The binder covers a mostly helical surface of a DUF892 family protein from Chitinophagaceae, where hydrophobic side chains lie between lysine-bearing stretches and a short loop. It is a 66-residue minibinder made of two helices joined by a loop. All structures and effects described here come from computer prediction, not from measurement.

Target sequence: MHSATIDTIKTELKQLPPKQVMELLLRLARFKKENKELLTYILFESANEHEYVEQVKKEISEEMEEIDGLPGYQYKKQFRKIQRKINKPIKYIGNKSATAELYLHMVRMISGKKKNNYLATFLNKSAEQYISKIEKLLPGIEDDLAADLRKQLKQIG

Starting binder: SRAEEARRLDEEIRGLLDELFDALDRYMRLIRSGEASDPEVRRAVMRVRSILLQIFSAAERLEAVQ

Backbone model:
Amino acid sequence: MHSATIDTIKTELKQLPPKQVMELLLRLARFKKENKELLTYILFESANEHEYVEQVKKEISEEMEEIDGLPGYQYKKQFRKIQRKINKPIKYIGNKSATAELYLHMVRMISGKKKNNYLATFLNKSAEQYISKIEKLLPGIEDDLAADLRKQLKQIG
Amino acid sequence: SRAEEARRLDEEIRGLLDELFDALDRYMRLIRSGEASDPEVRRAVMRVRSILLQIFSAAERLEAVQ
Repeated sequence: MHSATIDTIKTELKQLPPKQVMELLLRLARFKKENKELLTYILFESANEHEYVEQVKKEISEEMEEIDGLPGYQYKKQFRKIQRKINKPIKYIGNKSATAELYLHMVRMISGKKKNNYLATFLNKSAEQYISKIEKLLPGIEDDLAADLRKQLKQIG
Repeated sequence: SRAEEARRLDEEIRGLLDELFDALDRYMRLIRSGEASDPEVRRAVMRVRSILLQIFSAAERLEAVQ
């Protein structure tokens, strides 16, 4: 099985009635969850990016509280699930300042936890990784915002 | 007339679909590359959104005149 080039597909779509093209768009959205999620972000969330980021932060905070008290292995498993959830908004938003803000939120959630020795090593390593990712993003972020992010990182430390 | 309005809307949607393909390609390239500035990424996604909303509006109006 071969697939047509994007240009060939575009040419063929232009020949279809607009209603059929809209139906194909909806079928593609249903075909794969990532397509539906991307379309949802573009249509409903992108105009209010700050509010979307704040909602993601709120959900993460709630989930971090829900895993408090879990034994070590179960805590790590649930924490990794939370980490994967933050990766989806980052993929869709696609900008460095929002990405850094979300990573900073993870650092804050980790720093605010009372930890036994076993979890402390795991969580501190995760926080160090997020800080490193923030540091890599800072050169591409507007100077005033980057300075604010650096200030907030110092306040955590 | 309704026939003239339907033809106008059909041409409008076809033009918007052409713009959509280019806008979406630009948006996806910008977020994949990681080299675009935040304002560039935001302008790109807002353009894709704007085109989609215009297509939906035009398609709805086309349905109403048919």

Each trial changes two binder residues in the current lead, the best design so far, so an outcome belongs to the pair.

Trial 1. The binder's loop residue Glu35 grazes target Lys96, and Leu52 in helix 2 rests on target Leu43. Is changing glutamate 35 to tyrosine and leucine 52 to glutamate an upgrade for binding?

Prediction: No, it is a large downgrade, and the model finds no reliable pose. A charge placed against hydrophobic Leu43 is a plausible cause.

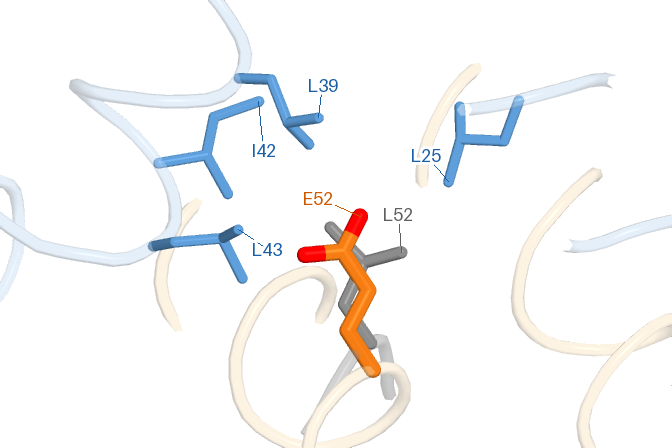
Leucine 52 to glutamate, with the old side chain gray, the new one orange, and target Leu25, Leu39, Ile42 and Leu43 blue. Here and below, any dashes link polar atoms that lie close in one sampled model; the discussion ignores those that don't recur across predictions.

Trial 2. In binder helix 2, Met46 lies against target Ser46 and Ala47, while Ala59 has no steady partner. Could methionine 46 to leucine and alanine 59 to asparagine boost binding?

Prediction: Yes, they likely boost it, and both are carried forward. Leucine keeps the same partners, and the longer asparagine reaches target Met22, perhaps extending the interface. Binder Met28 and Val45 also pick up target Leu38 and Ile42, respectively.

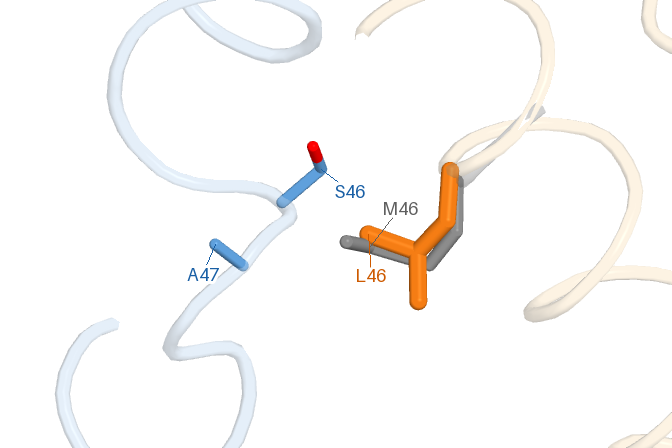
Methionine 46 to leucine, beside target Ser46 and Ala47.

Trial 3. In binder helix 2, Arg42 hydrogen-bonds to the backbone of target Ser46 and Ala47, and Leu52 meets target Leu43. Do arginine 42 to leucine and leucine 52 to tyrosine give better affinity than the current lead has?

Prediction: No, expected affinity is far poorer, with no dependable placement of the binder. A leucine side chain cannot make arginine's hydrogen bonds, and tyrosine may be too bulky or polar for its hydrophobic surroundings.

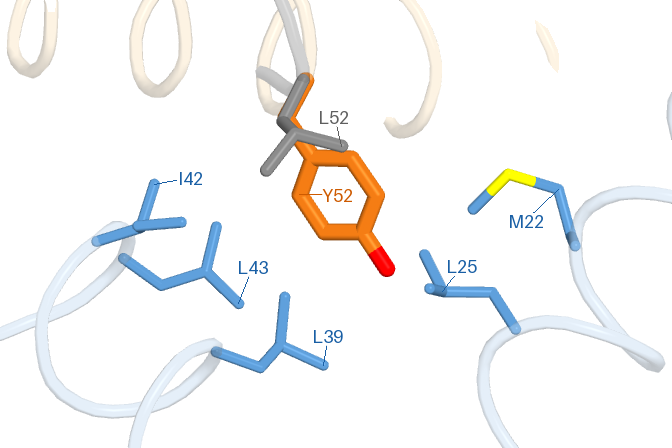
Leucine 52 to tyrosine, among target Met22, Leu25, Leu39, Ile42 and Leu43.

Trial 4. Binder Phe21 in helix 1 leans on target Lys10 and Leu13. Binder Arg49 in helix 2 lies across target Ile42, Leu43 and Ala47 and hydrogen-bonds to the Leu43 backbone. With phenylalanine 21 to methionine and arginine 49 to leucine, would binding get stronger?

Prediction: No, it would weaken sharply, and the modelled pose becomes uncertain. Arginine offers both a long carbon stem and a hydrogen-bonding tip, whereas leucine can only pack. Losing the aromatic ring may also matter.

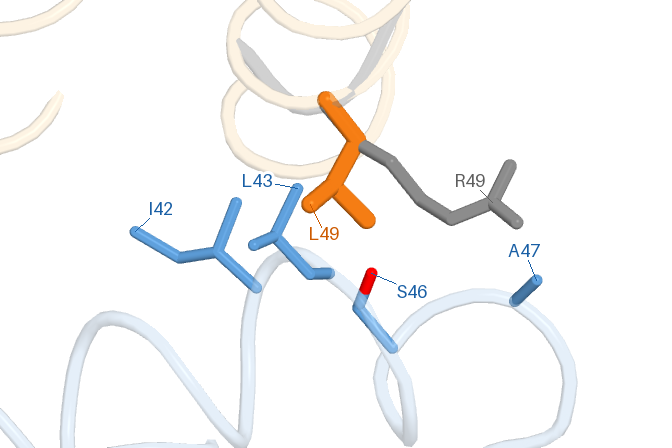
Arginine 49 to leucine, overlaid on the earlier design's pose, with target Ile42, Leu43, Ser46 and Ala47.

Trial 5. The backbone of binder Gly34, in the loop, hydrogen-bonds to target Lys96, and Phe56 in helix 2 contacts target Met22 and Leu43. Do glycine 34 to leucine and phenylalanine 56 to methionine leave binding intact?

Prediction: No, they badly impair modelled binding, leaving no trustworthy pose. Glycine may permit a turn that leucine resists, and methionine may cover the hydrophobic patch less well than a ring.

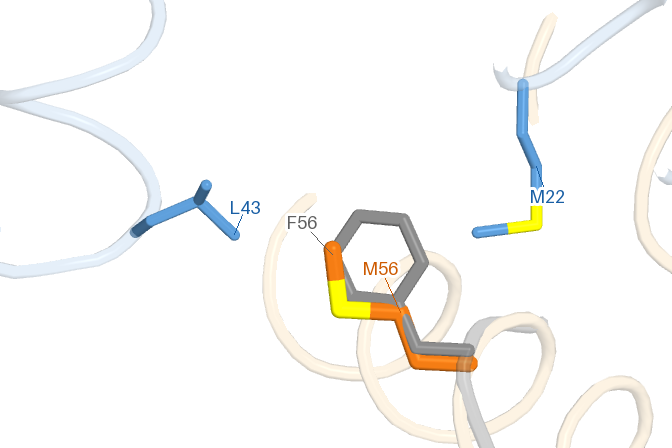
Phenylalanine 56 to methionine, overlaid on the earlier design's pose, with target Met22 and Leu43.

Trial 6. In binder helix 1, Asp10 brushes target Pro18, while Tyr27 touches target Leu38 and Ile42 and hydrogen-bonds to the Tyr92 backbone. Is it true that aspartate 10 to glutamate and tyrosine 27 to arginine would leave binding unaffected?

Prediction: No, computed binding rises, and both changes join the lead. Glutamate still only brushes Pro18. Arginine keeps the hydrogen bond but gives up the ring's packing. Binder Asp38 and Arg42 gain contacts with target Ser97, while others lapse, including binder Asp18's salt bridge to target Lys10. This mixed exchange does not clearly explain the gain.

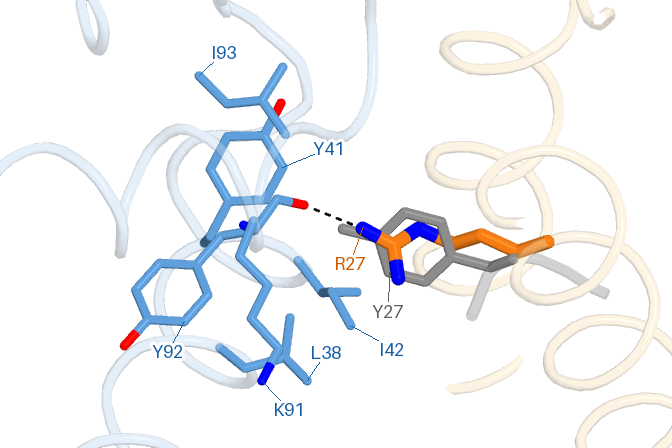
Tyrosine 27 to arginine, near target Leu38, Ile42, Lys91 and Tyr92.

Trial 7. In binder helix 2, Leu46 sits on target Ser46 and Ala47, and Ile55 on target Met22. Are leucine 46 to glutamate and isoleucine 55 to methionine an upgrade over the current lead?

Prediction: Yes, they are a predicted upgrade, and both are kept. Glutamate has no steady target contact, which suggests that packing at 46 is dispensable. Methionine stays on Met22, where its flexibility may improve the fit. Binder Arg27 adds a hydrogen bond to the target Lys91 backbone and binder Leu17 reaches target Leu13, although binder Val45 loosens its contacts.

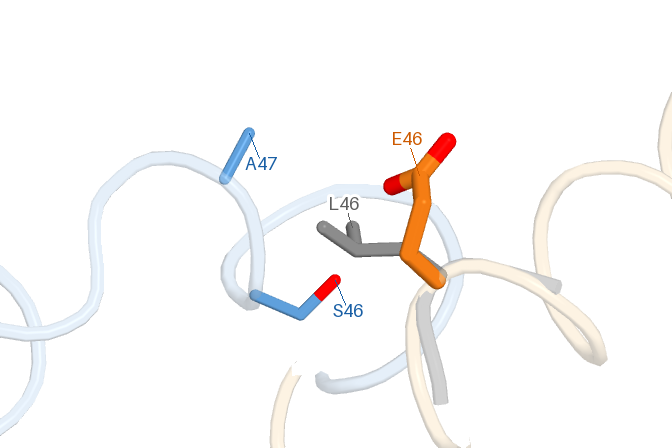
Leucine 46 to glutamate, beside target Ser46 and Ala47.

Trial 8. Binder Asp18 in helix 1 forms a salt bridge with target Lys14, and Val41 in helix 2 nestles against target Gly94 and Asn95. Could aspartate 18 to glutamate and valine 41 to histidine boost binding?

Prediction: No, they likely reduce it greatly. The salt bridge survives and histidine hydrogen-bonds to the Gly94 backbone, but binder Ala36 loses its bond to target Lys96, and binder Arg27 trades target Lys91 for Ile93. The larger ring may push the binder off its seat on the target loop.

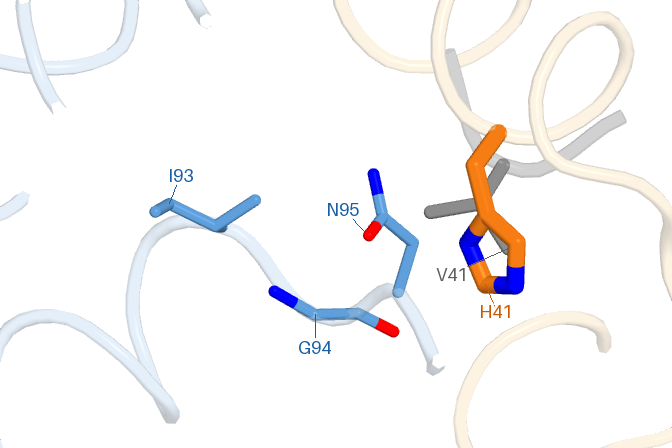
Valine 41 to histidine, against target Ile93, Gly94 and Asn95.

Trial 9. Binder Ile13 in helix 1 touches target Pro18, and Asn59 in helix 2 touches target Met22. Do isoleucine 13 to alanine and asparagine 59 to tyrosine give better affinity?

Prediction: No, expected affinity is about equal, so the lead stands. Alanine still meets Pro18, and tyrosine adds target Lys19 to Met22, while binder Phe56 loses target Leu25. These edge positions may be tolerant, or gains and losses may cancel.

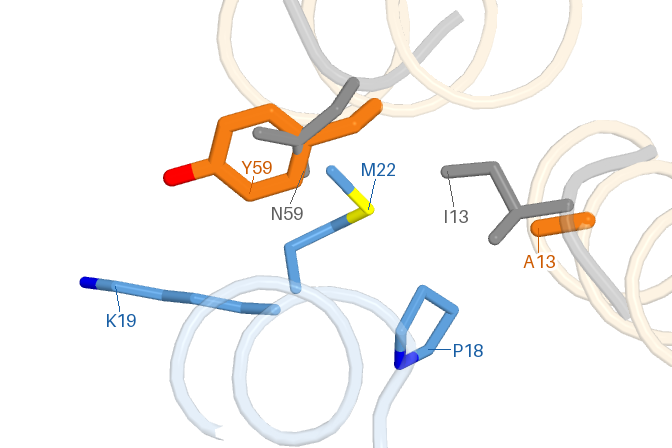
Asparagine 59 to tyrosine and isoleucine 13 to alanine, with target Pro18, Lys19 and Met22.

Trial 10. The backbone of binder Ala36, in the loop, bonds to target Lys96. Binder Asp38 in helix 2 contacts target Asn95 and hydrogen-bonds to the Lys96 backbone and to both backbone and side chain of Ser97. With alanine 36 to isoleucine and aspartate 38 to glutamate, would binding get stronger?

Prediction: No, modelled binding would be much weaker. Isoleucine only skims target Gly140, and glutamate keeps Asn95 and Ser97, but both bonds to Lys96 vanish. Binder Leu17 also leaves target Leu13 and Val21. The bigger side chains may shift the whole binder.

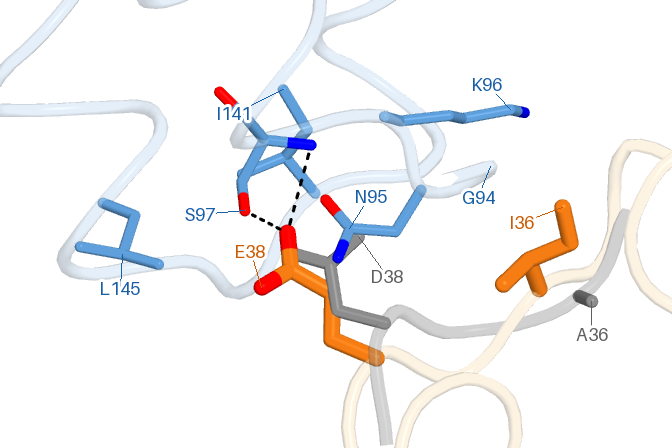
Aspartate 38 to glutamate and alanine 36 to isoleucine, near target Asn95, Lys96 and Ser97.

Trial 11. In binder helix 2, Asp38 bonds to target Lys96 and Ser97, and Phe56 covers target Met22, Leu25 and Leu43. Do aspartate 38 to leucine and phenylalanine 56 to tyrosine leave binding intact?

Prediction: No, computed binding is severely impaired, and no credible pose emerges. Leucine cannot replace the carboxylate's hydrogen bonds, and tyrosine may press a hydroxyl into a hydrophobic patch.

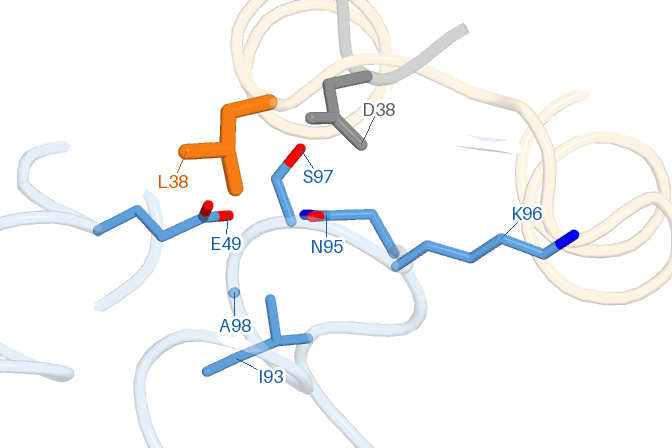
Aspartate 38 to leucine, near target Asn95, Lys96 and Ser97.

Trial 12. Binder Arg14 in helix 1 rests on target Pro18, and Val45 in helix 2 lightly touches target Tyr41, Ile42, Ser46 and Ile93. Is it true that arginine 14 to lysine and valine 45 to isoleucine would leave binding unaffected?

Prediction: Yes, it is essentially unaffected in the model, and neither change is kept. Lysine merely grazes target Lys14, while isoleucine settles onto Tyr41 and Ile42. The packing gained may offset the packing lost.

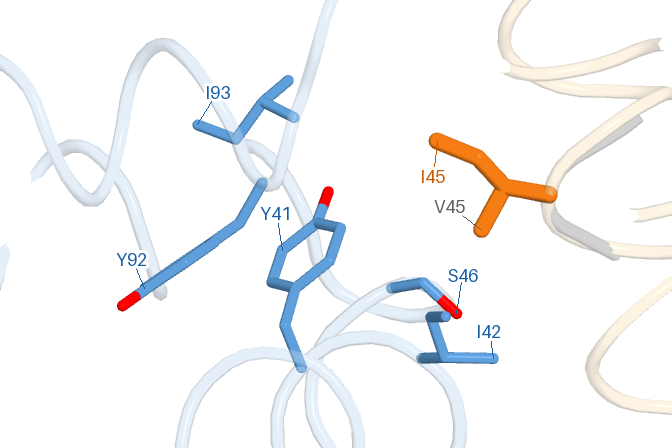
Valine 45 to isoleucine, among target Tyr41, Ile42, Ser46 and Ile93.

Trial 13. Binder Arg14 in helix 1 meets target Pro18, and Arg49 in helix 2 spans target Ile42 and Leu43, bonding to the latter's backbone. Are arginine 14 to serine and arginine 49 to leucine an upgrade?

Prediction: No, they are a steep downgrade, and the binder cannot be placed reliably. Leucine 49 gives the same result with a different partner in trial 4, which casts suspicion on the loss of Arg49 without isolating it.

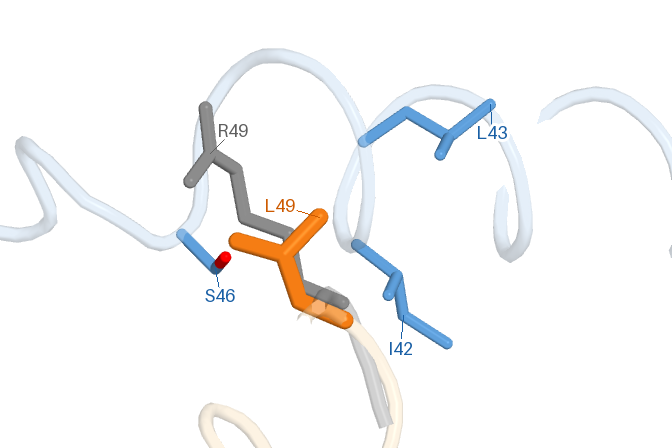
Arginine 49 to leucine, with target Ile42, Leu43 and Ser46.

Trial 14. In binder helix 2, Arg42 now forms a salt bridge with target Glu49 and a hydrogen bond with Ser97, while Leu53 contacts target Leu43. Could arginine 42 to glycine and leucine 53 to phenylalanine boost binding?

Prediction: No, they likely cut it substantially. Phenylalanine retains Leu43, but glycine has no steady partner, and target Lys10 switches from binder Asp22 to Asp25. The lost polar links are a likely cause, and glycine may also destabilize the helix.

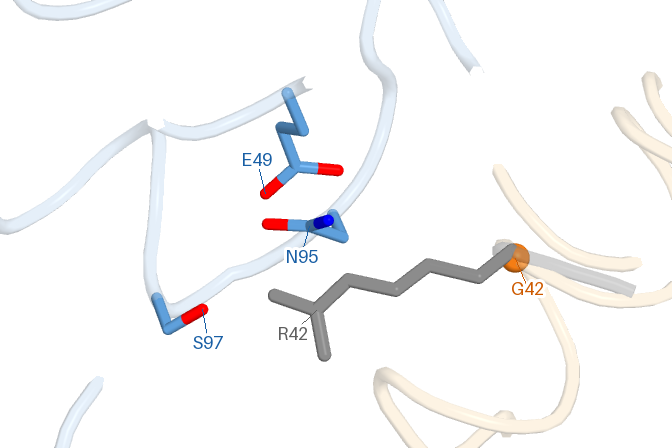
Arginine 42 to glycine, near target Glu49, Asn95 and Ser97.

Trial 15. In binder helix 2, Asp38 grips the target's Asn95 to Ser97 stretch, and Val45 sits loosely by target Tyr41, Ile42, Ser46 and Ile93. Do aspartate 38 to histidine and valine 45 to asparagine give better affinity?

Prediction: No, expected affinity is much poorer, and the pose is unresolved. Histidine probably cannot reproduce a compact carboxylate's bonds, and asparagine brings a polar group into a largely hydrophobic spot.

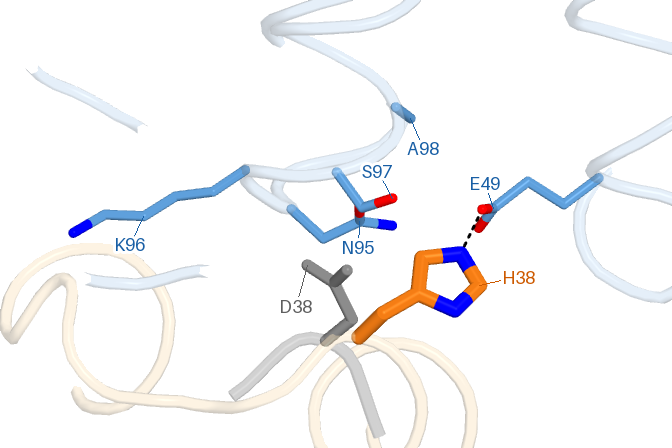
Aspartate 38 to histidine, near target Asn95, Lys96 and Ser97.

Trial 16. In binder helix 2, Asp38 hydrogen-bonds to target Lys96 and Ser97, and Leu52 lies on target Leu43. With aspartate 38 to glutamate and leucine 52 to phenylalanine, would binding get stronger?

Prediction: No, modelled binding would weaken greatly, even though phenylalanine reaches target Leu25, Leu39 and Ile42 as well as Leu43. As in trial 10, glutamate misses the Lys96 backbone and binder Ala36 loses its own bond there. One extra carbon at 38 may spoil the geometry, although crowding at 52 could contribute.

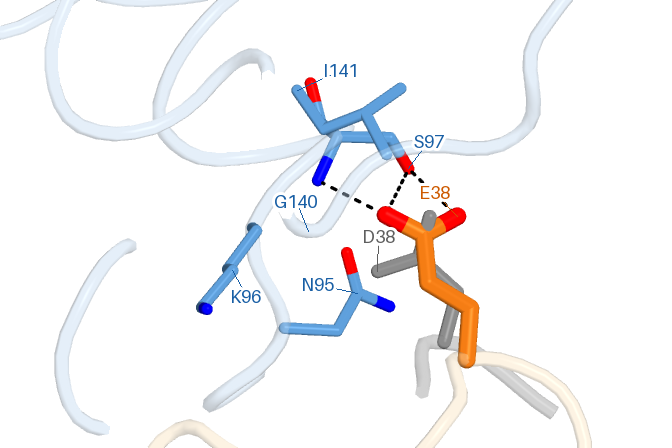
Aspartate 38 to glutamate, near target Asn95, Lys96 and Ser97.

The best design overall comes from trial 7. It differs from the start at Glu10, Arg27, Glu46, Met55 and Asn59, and it is predicted to bind far better, with a confidently modelled interface.

Final binder: SRAEEARRLEEEIRGLLDELFDALDRRMRLIRSGEASDPEVRRAVERVRSILLQMFSANERLEAVQ

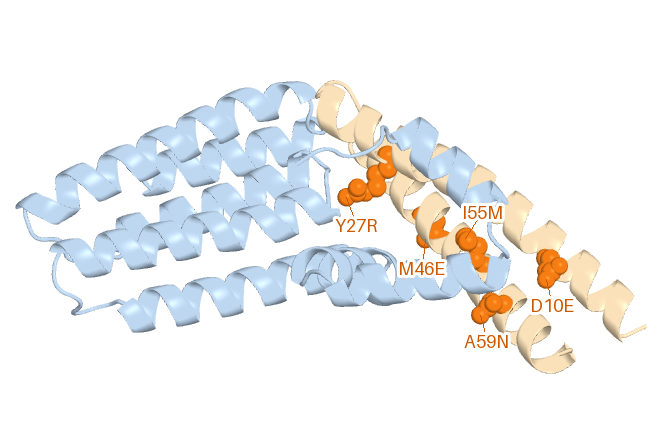
The whole final complex, with the target pale blue, the binder pale orange, and side chains that differ from the start as orange spheres.

Although no trial tests a position alone, the predictions favor a binder that holds two regions of this target. At the target's Gly94 to Ser97 stretch, they favor a short carboxylate at binder position 38, small residues at 34, 36 and 41, and arginine at 42 to reach target Glu49 and Ser97. Arginine at 27 bonds to the nearby target Lys91 and Tyr92 backbone.

On the hydrophobic patch of target Met22, Leu25, Ile42 and Leu43, they favor binder Leu52, Leu53, Met55 and Phe56, with Arg49 supplying both packing and a backbone hydrogen bond. Along binder helix 1, Leu17 and Phe21 cover target Leu13, while Asp18 and Asp22 pair with target Lys14 and Lys10. Binder positions 13, 46 and 59 appear more forgiving.

The predictions argue against replacing Asp38, even with glutamate, removing the arginines at 42 or 49, adding bulk against the target loop, or putting a charge or an aromatic ring at 52. Extra contacts appear to be worth little when they come at the cost of the hydrogen bonds around target Lys96.